# Side-chain swaps in a minibinder for mouse trafficking protein particle complex subunit 3-like protein

Target sequence: MSRPAHKRPEYHKINKDLFVLTYGALVAQLCKDYEKDEDVNKYLDKMGYNIGTRLVEDFLARSCVRRCHSYSEIINIIAQVAFKMYLGITPSVTCHNSSRNEFSLILHKNPLAEFVEELPAGRSALCYCNLLCGIIRGALEMVHLAANVTFLQDRLKGDSVTEIGITFLKKLDEKKYRRKK

Starting binder sequence: SYHGPSKKEADELIDTFFKLLGKEKKRQRALIKIIRNSELSEKDKARLVKIARDFFDKGKAISDDDHDFIFEHFMDKPLLLLAYATKRRLKAAQ

Predicted starting complex, target first:
């Protein structure tokens, strides 16, 4: 007499939970492999970038998102469609300046951190969820937008909120970045 | 662009996940809890729990049929990409 397992199929919950669990195990392994938190953060950002450049194809195929005309529209798509599709949350969006190229995503809960305890004092510089910054940066790169993406605040480090900052860059800088590849 | 993994690559990615999760008992228990609390049919839940317990508790390799079952149903794009990146990291760290 059990109900169907797909009673609430909207987010493919098991796939998300498997991702989150696997991510926790990966971060634990990286912390064993690297002494410096900065090296772990850098690796997570790079890994996220590689994931993001490929994930955007999946996102566009599964969403009905149409062409965007502003950074504000793009950020709202990230918060309202992409984060909901993959993590089941909808971060709040703020714009930090009059030029409208600097935004924040405020996460009221962080499913990616579900299987983590508080960071020990010896890992005070660790950004546990830095993969997200890489994913956003990589996805934006595939739609020809250069951006800096970093955590500005992190509840895992004792801050009152979790905040990801996104700053869009001018296209003139992109040639210097691409020469490194 | 990337076209997804070969059968051999997919099996290796799945094995990598179970080996990684199996390193700590708390993650083994979390996986079982995730499966039991999921939206899957009771038949699929029972099959996955058996695969996981056989792997973690008995050291039993995942069969070809069970590899295909896991890949078809649970290796969505985000998890597949994470798995590939994880496998490359573990290989590079040796």
């Amino acid at each position: 007499m059990s109900r169907p397992a797909h009673k609430r199929p909207e987010y493919h919950k098991i796939n998300k939970d498997l991702f989150v669990l696997t991510y926790g195990a990966l971060v634990a392994q990286l912390c064993k492999d690297y002494e410096k938190d900065e090296d772990v953060n850098k690796y997570l950002d790079k890994m996220g970038y590689n994931i993001g450049t490929r994930l955007v194809e999946d996102f566009l195929a599964r969403s009905c998102v149409r062409r965007c005309h502003s950074y504000s529209e793009i950020i709202n798509i990230i918060a309202q469609v992409a984060f909901k599709m993959y993590l089941g949350i909808t971060p709040s969006v703020t714009c930090h300046n009059s030029s409208r190229n600097e935004f924040s995503l405020i996460l009221h809960k962080n499913p990616l951190a579900e299987f983590v305890e508080e960071l020990p004092a010896g890992r005070s510089a660790l950004c546990y969820c830095n993969l997200l910054c890489g994913i956003i940066r990589g996805a934006l790169e595939m739609v020809h937008l250069a951006a800096n993406v970093t955590f500005l605040q992190d509840r895992l480090k004792g801050d009152s909120v979790t905040e990801i900052g996104i700053t869009f860059l001018k296209k003139l800088d992109e040639k210097k970045y691409r020469r490194k590849k | 662009s990337y076209h997804g993994p070969s059968k051999k690559e997919a099996d290796e990615l799945i094995d990598t996940f179970f080996k990684l999760l199996g390193k700590e008992k708390k993650r083994q228990r979390a996986l079982i809890k995730i499966i039991r609390n999921s939206e899957l049919s009771e038949k699929d839940k029972a099959r996955l729990v058996k695969i996981a317990r056989d792997f973690f508790d008995k050291g039993k390799a995942i069969s070809d049929d069970d590899h295909d079952f896991i890949f078809e149903h649970f290796m969505d794009k985000p998890l597949l990409l994470l798995a590939y990146a994880t496998k490359r990291r573990l290989k590079a760290a040796q």

The site is mostly helical. The binder's fifth helix lies along a hydrophobic stretch including target Phe19, Met47, Ile51 and Leu55, with target Asp33 and Asp58 at opposite ends. Its first two helices meet target Leu21 and Ala25.

All structures and outcomes here are computed predictions, and real binding may differ.

## E39V

Does binding get worse or better with E39V?

Prediction: Worse, most likely. Binder loop residue Glu39 has no steady partner. Valine touches target Glu10, but the binder shifts, losing contacts with target Ile14, Leu21 and Phe115, which may explain the decline. The starting design remains the current lead.

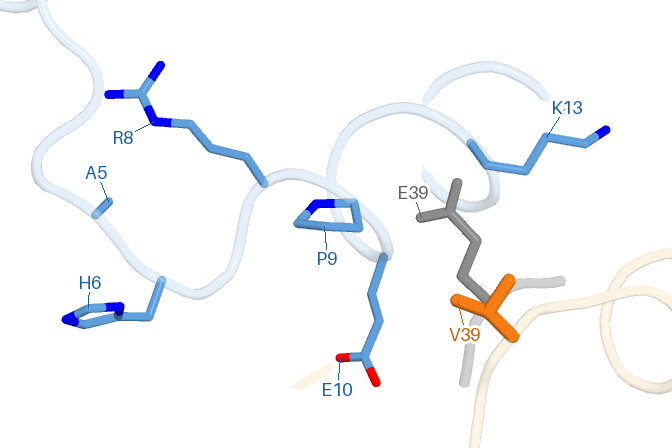
E39V near target Glu10 and Lys13, with the old side chain gray, the new one orange and target residues blue. Dashes in these pictures mark polar contacts in a single prediction; the text follows the consensus of the predictions, so the two can differ.

## K77R

Does K77R leave binding better or worse than in the current lead?

Prediction: Better. At the start of the binder's fifth helix, both lysine and arginine rest against target Asp58. Arginine's broader charged group may suit that acid here, though binder Arg27 also gains a salt bridge to target Glu118. K77R is carried forward.

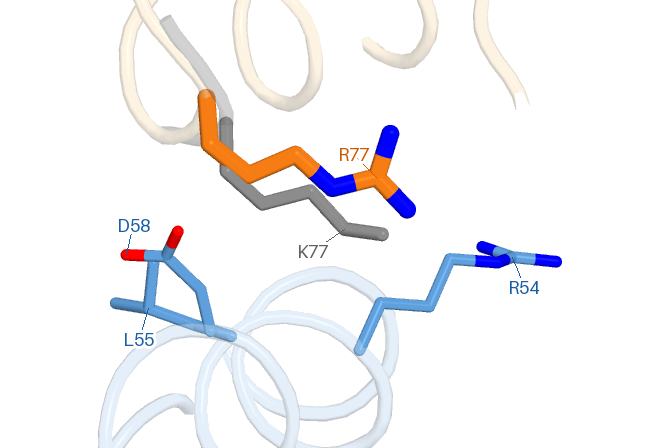
K77R beside target Arg54, Leu55 and Asp58.

## S38V and E39N

Is S38V with E39N beneficial, detrimental or neutral?

Prediction: Detrimental. In the binder's loop, Val38 keeps serine's contact with target Ile14, while Asn39 removes a negative charge near target Glu10. Neither change obviously explains the decline, and the pair is dropped.

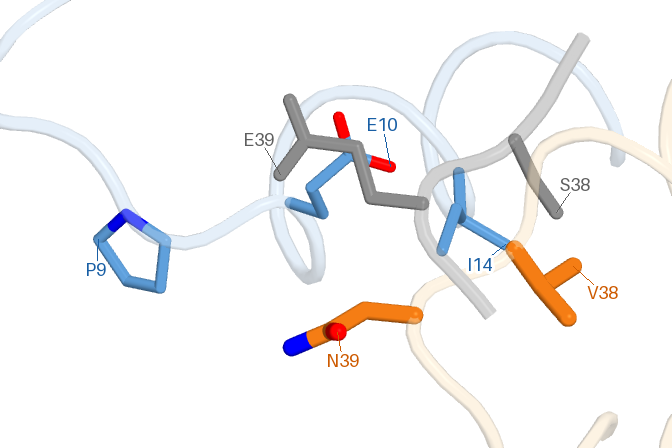
S38V and E39N near target Pro9, Glu10 and Ile14.

## D76S

Is D76S expected to increase affinity?

Prediction: No; no change is expected. In the loop before the binder's fifth helix, serine keeps aspartate's contact with target Asn15 and adds Tyr11. The charge seems dispensable, and the lead stands.

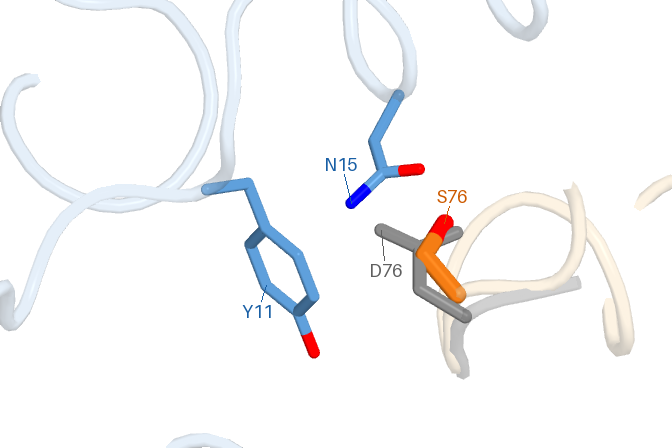
D76S beside target Tyr11 and Asn15.

## R89D

Does R89D make binding worse or better?

Prediction: Most likely neither. Binder Arg89, in the fifth helix, touches target Leu30 and Tyr43, forms a salt bridge with Asp33 and hydrogen-bonds to Tyr34. Aspartate trades all this for target Met47, suggesting that arginine's network adds little overall. Arg89 stays.

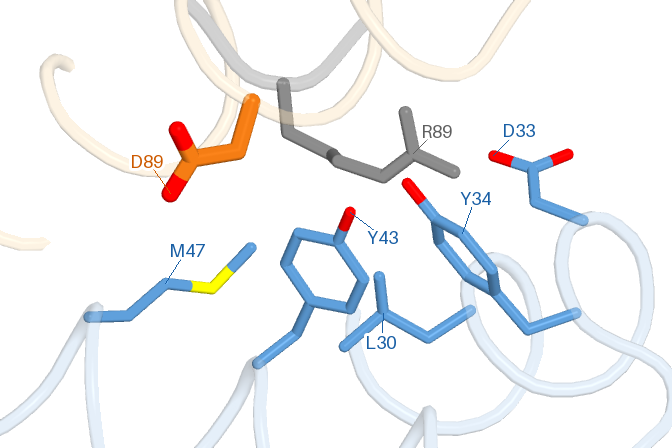
R89D among target Leu30, Asp33, Tyr34, Tyr43 and Met47.

## D76T

Does the D76T mutant bind better or worse than the current lead?

Prediction: Neither; binding looks about equal. Like serine, threonine holds target Asn15 and adds Tyr11, so this loop appears to tolerate branching too. The swap is not kept.

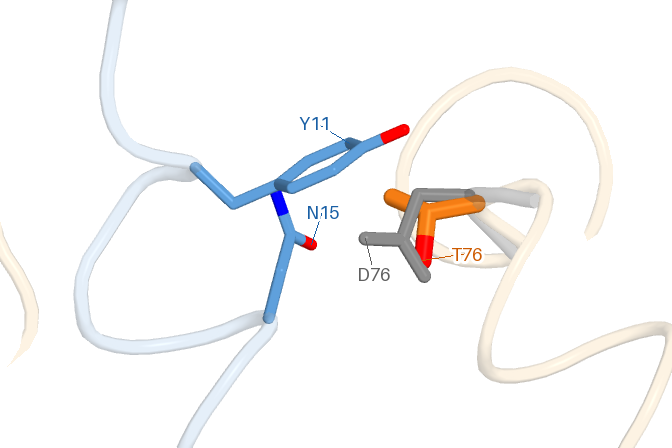
D76T beside target Tyr11 and Asn15.

## T86Y

Which label fits T86Y: beneficial, detrimental or neutral?

Prediction: Neutral. Threonine and tyrosine both meet target Leu26 from the binder's fifth helix. The large ring finds no additional partner, and the lead keeps threonine.

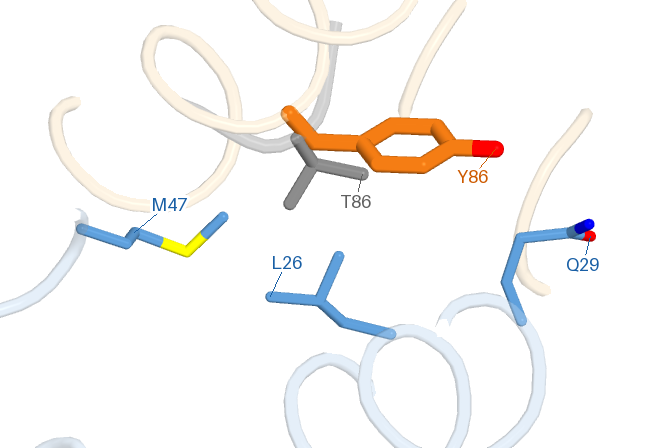
T86Y near target Leu26, Gln29 and Met47.

## A85E and A93N

Are A85E and A93N together expected to increase affinity?

Prediction: Yes, slightly. In the binder's fifth helix, Glu85 keeps alanine's contact with target Met47 and extends to Ile51. Binder Asn93 hydrogen-bonds to target Asp33, which alanine only grazes. Either longer reach or the new bond could contribute, and both swaps are carried forward.

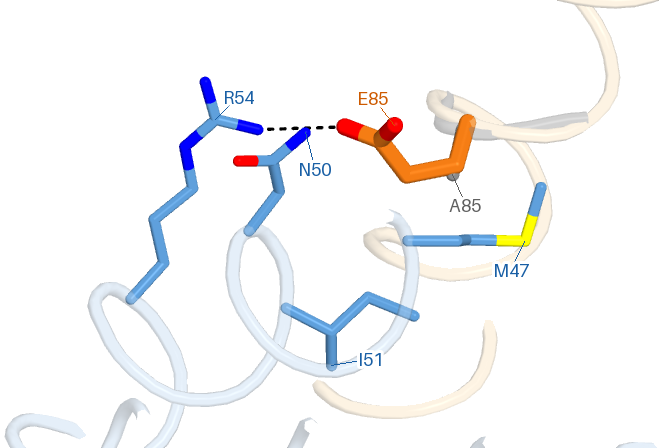
A85E near target Met47, Asn50, Ile51 and Arg54.

## R89Y

Does binding get worse or better with R89Y?

Prediction: Better, most likely. Tyrosine retains arginine's contacts with target Leu30, Asp33, Tyr34 and Tyr43, and adds Met47. A hydrogen bond to Asp33 replaces the salt bridge, while binder Asn93 loses its bond to that acid. A ring with a polar tip plausibly suits this largely hydrophobic, aromatic patch. R89Y joins the lead.

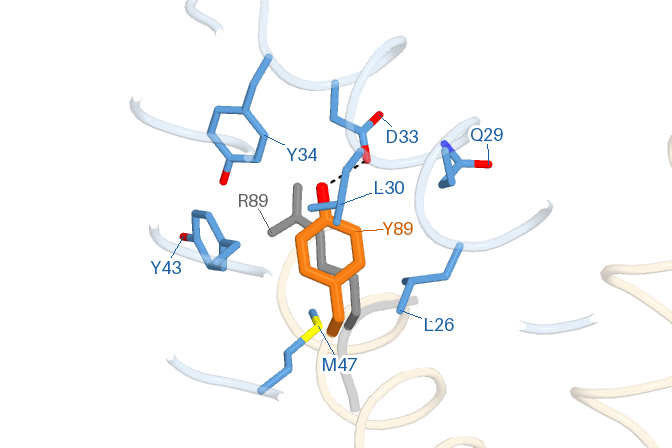
R89Y among target Leu30, Asp33, Tyr34, Tyr43 and Met47.

## R77K and P78E

Do R77K and P78E leave binding better or worse?

Prediction: Slightly worse. Binder Lys77 still meets target Asp58. Binder Glu78 keeps proline's contacts with target Phe19 and Tyr86 and gains a salt bridge to Arg62, but loses Leu55. A charge may fit this hydrophobic spot poorly, although this mutant cannot separate the swaps. Neither is kept.

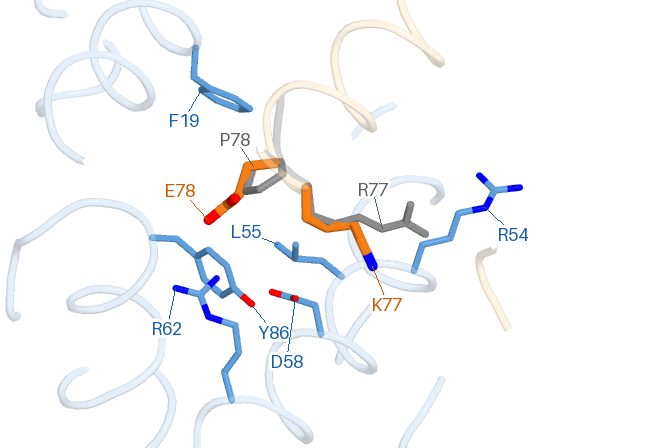
R77K and P78E near target Phe19, Leu55, Asp58, Arg62 and Tyr86.

## L81A

Is L81A beneficial, detrimental or neutral?

Prediction: Neutral. From the fifth helix, binder Leu81 touches target Ile51, Arg54 and Leu55, whereas alanine reaches only Ile51. The contacts do not explain why this loss is tolerated. Leucine stays.

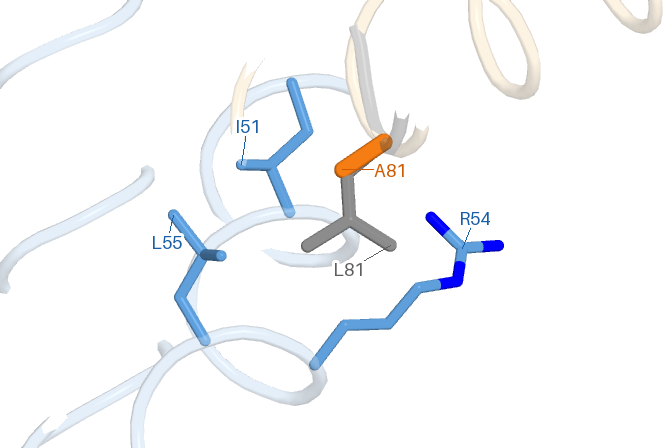
L81A beside target Ile51, Arg54 and Leu55.

## R77Y

Is R77Y expected to raise affinity?

Prediction: No; it should stay level. Tyrosine keeps arginine's contact with target Asp58 and adds Arg54 and Leu55. Wider packing may offset the lost charge. The lead retains arginine.

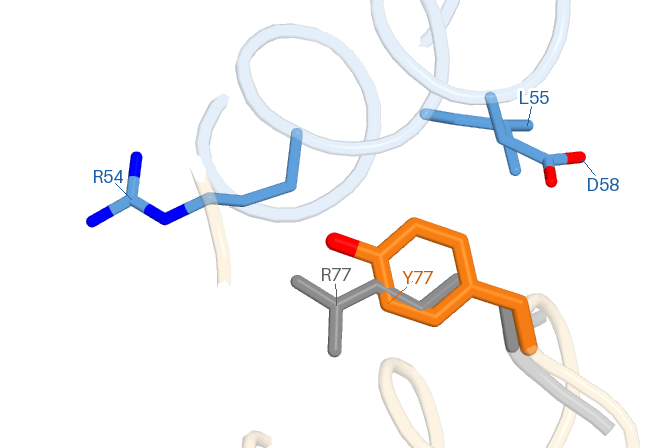
R77Y beside target Arg54, Leu55 and Asp58.

## S1N

Does S1N weaken or strengthen binding?

Prediction: Most likely neither. Binder Ser1 has no lasting contact, while asparagine hydrogen-bonds to target Glu57. A bond from a presumably mobile chain end may be worth little. Serine stays.

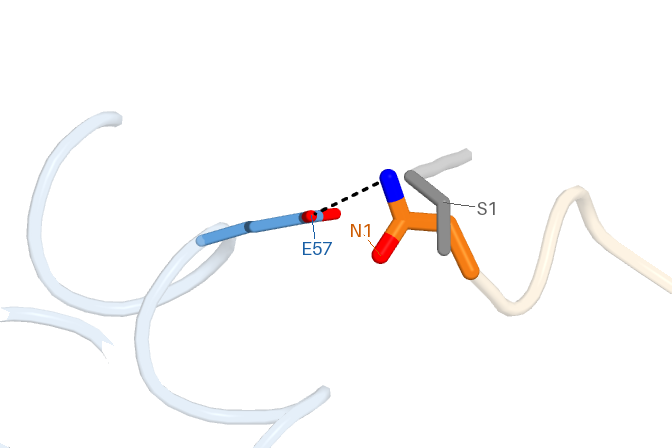
S1N near target Glu57.

## F17Y

Does the F17Y mutant bind better or worse than the current lead?

Prediction: Neither; the two look about equal. Both rings sit against target Thr22 from the binder's first helix, and the added hydroxyl finds no target partner. Phenylalanine remains.

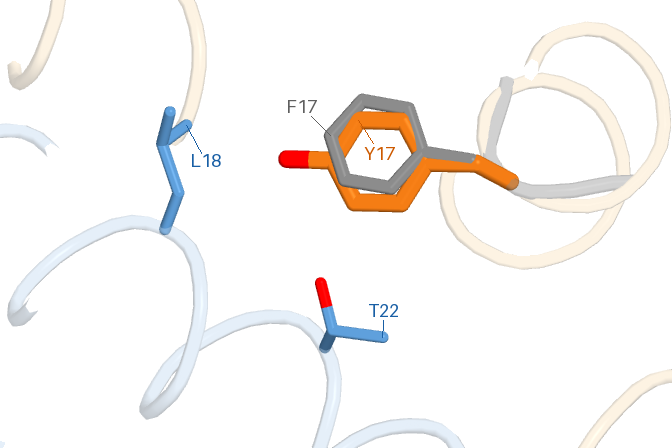
F17Y near target Leu18 and Thr22.

## D76N

Would you label D76N beneficial, detrimental or neutral?

Prediction: Neutral. Asparagine touches target Asn15 just as aspartate does, again suggesting that this binder loop position needs no charge. The lead is unchanged.

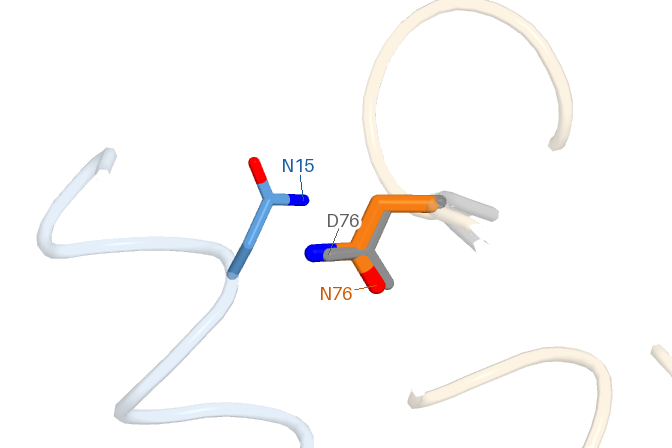
D76N beside target Asn15.

## Y2N

Is Y2N expected to increase affinity?

Prediction: No; no change is expected. Near the binder's tip, Tyr2 only brushes target Glu57. Asparagine bonds to that residue through its backbone, which requires no particular side chain. The swap is not kept.

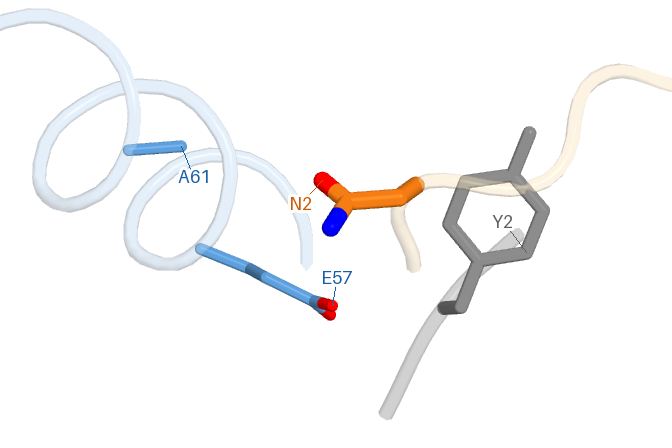
Y2N near target Glu57 and Ala61, with the old binder laid onto the new pose.

## R77K

Does binding get worse or better with R77K alone?

Prediction: Most likely neither. Both residues meet target Asp58, and arginine stays. Its earlier advantage does not show in this lead, for reasons the contacts leave unclear. The result also points to P78E as the likelier cause of the slight decline when the two are paired.

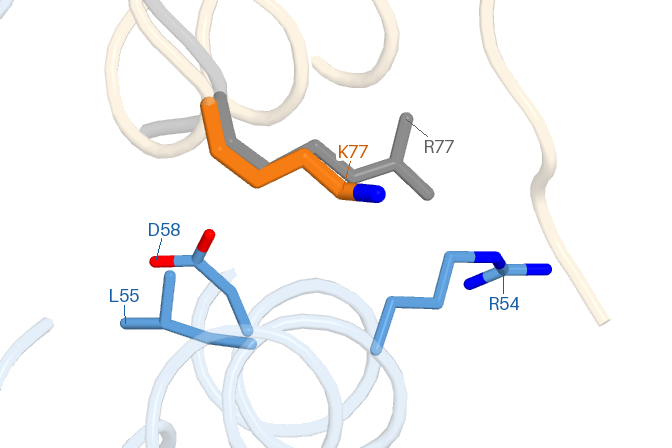
R77K beside target Arg54, Leu55 and Asp58.

## R27F and D76S

Do R27F and D76S leave binding better or worse?

Prediction: Neither; binding looks about equal. In the binder's second helix, Phe27 gives up arginine's salt bridge to target Glu117, keeps Ala25 and adds Leu21, Gly24 and Ala28. Binder Ser76 again adds target Tyr11 to Asn15. Hydrophobic packing may compensate for the lost charge pair. Neither swap is kept.

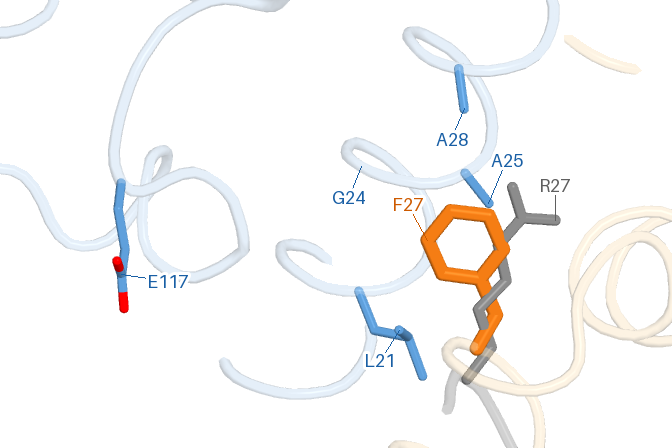
R27F near target Leu21, Gly24, Ala25, Ala28 and Glu117.

## E39T

Is E39T beneficial, detrimental or neutral?

Prediction: Neutral. Binder Glu39 only skims target Lys13 and Ile14, and threonine makes no steady contact, so little seems to be at stake. Glutamate stays.

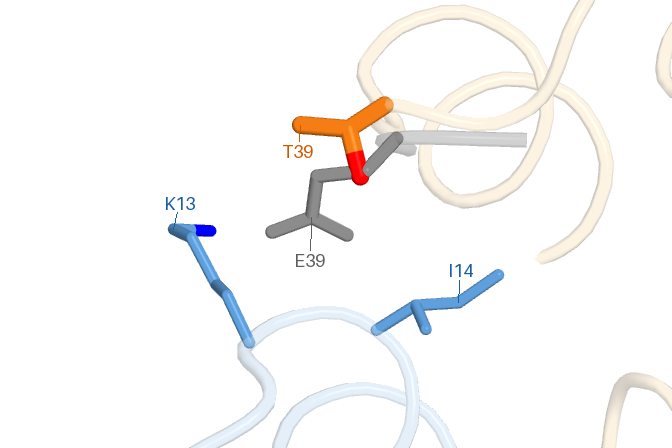
E39T near target Lys13 and Ile14.

## The final design and what the target wants

The best design carries K77R, A85E, R89Y and A93N. It is predicted to bind far better than the start, with a confidently modelled interface.

Final sequence: SYHGPSKKEADELIDTFFKLLGKEKKRQRALIKIIRNSELSEKDKARLVKIARDFFDKGKAISDDDHDFIFEHFMDRPLLLLAYETKRYLKANQ

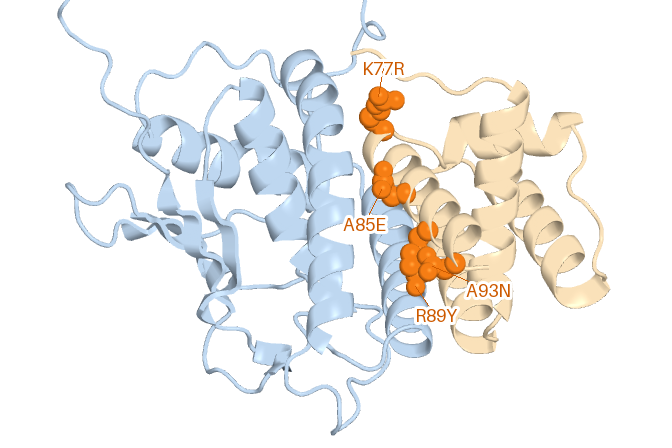
The final complex, with the target pale blue, the binder pale orange and side chains that differ from the start as orange spheres.

The predictions favor a hydrophobic core with polar edges. Binder Pro78, Leu79 and Leu82 cover the surface around target Phe19 and Thr22, while binder Leu21, Ala30 and Ile34 gather around target Leu21. These roles rest mostly on modelled contacts alone.

The clearest preference is for tyrosine at binder position 89, packing between target Leu30 and Met47 while bonding to Asp33. Arginine is favored at binder position 77, facing target Asp58, though lysine and tyrosine match it in the final lead. Binder Glu85 and Asn93 help slightly as a pair, and end up hydrogen-bonded to target Asn50 and Tyr34, respectively.

Binder position 76 accepts several small polar residues, and the swaps tried at 1, 2, 17, 81 and 86 make little difference. The predictions disfavor valine at binder position 39, the S38V and E39N pair and, more tentatively, glutamate in place of Pro78.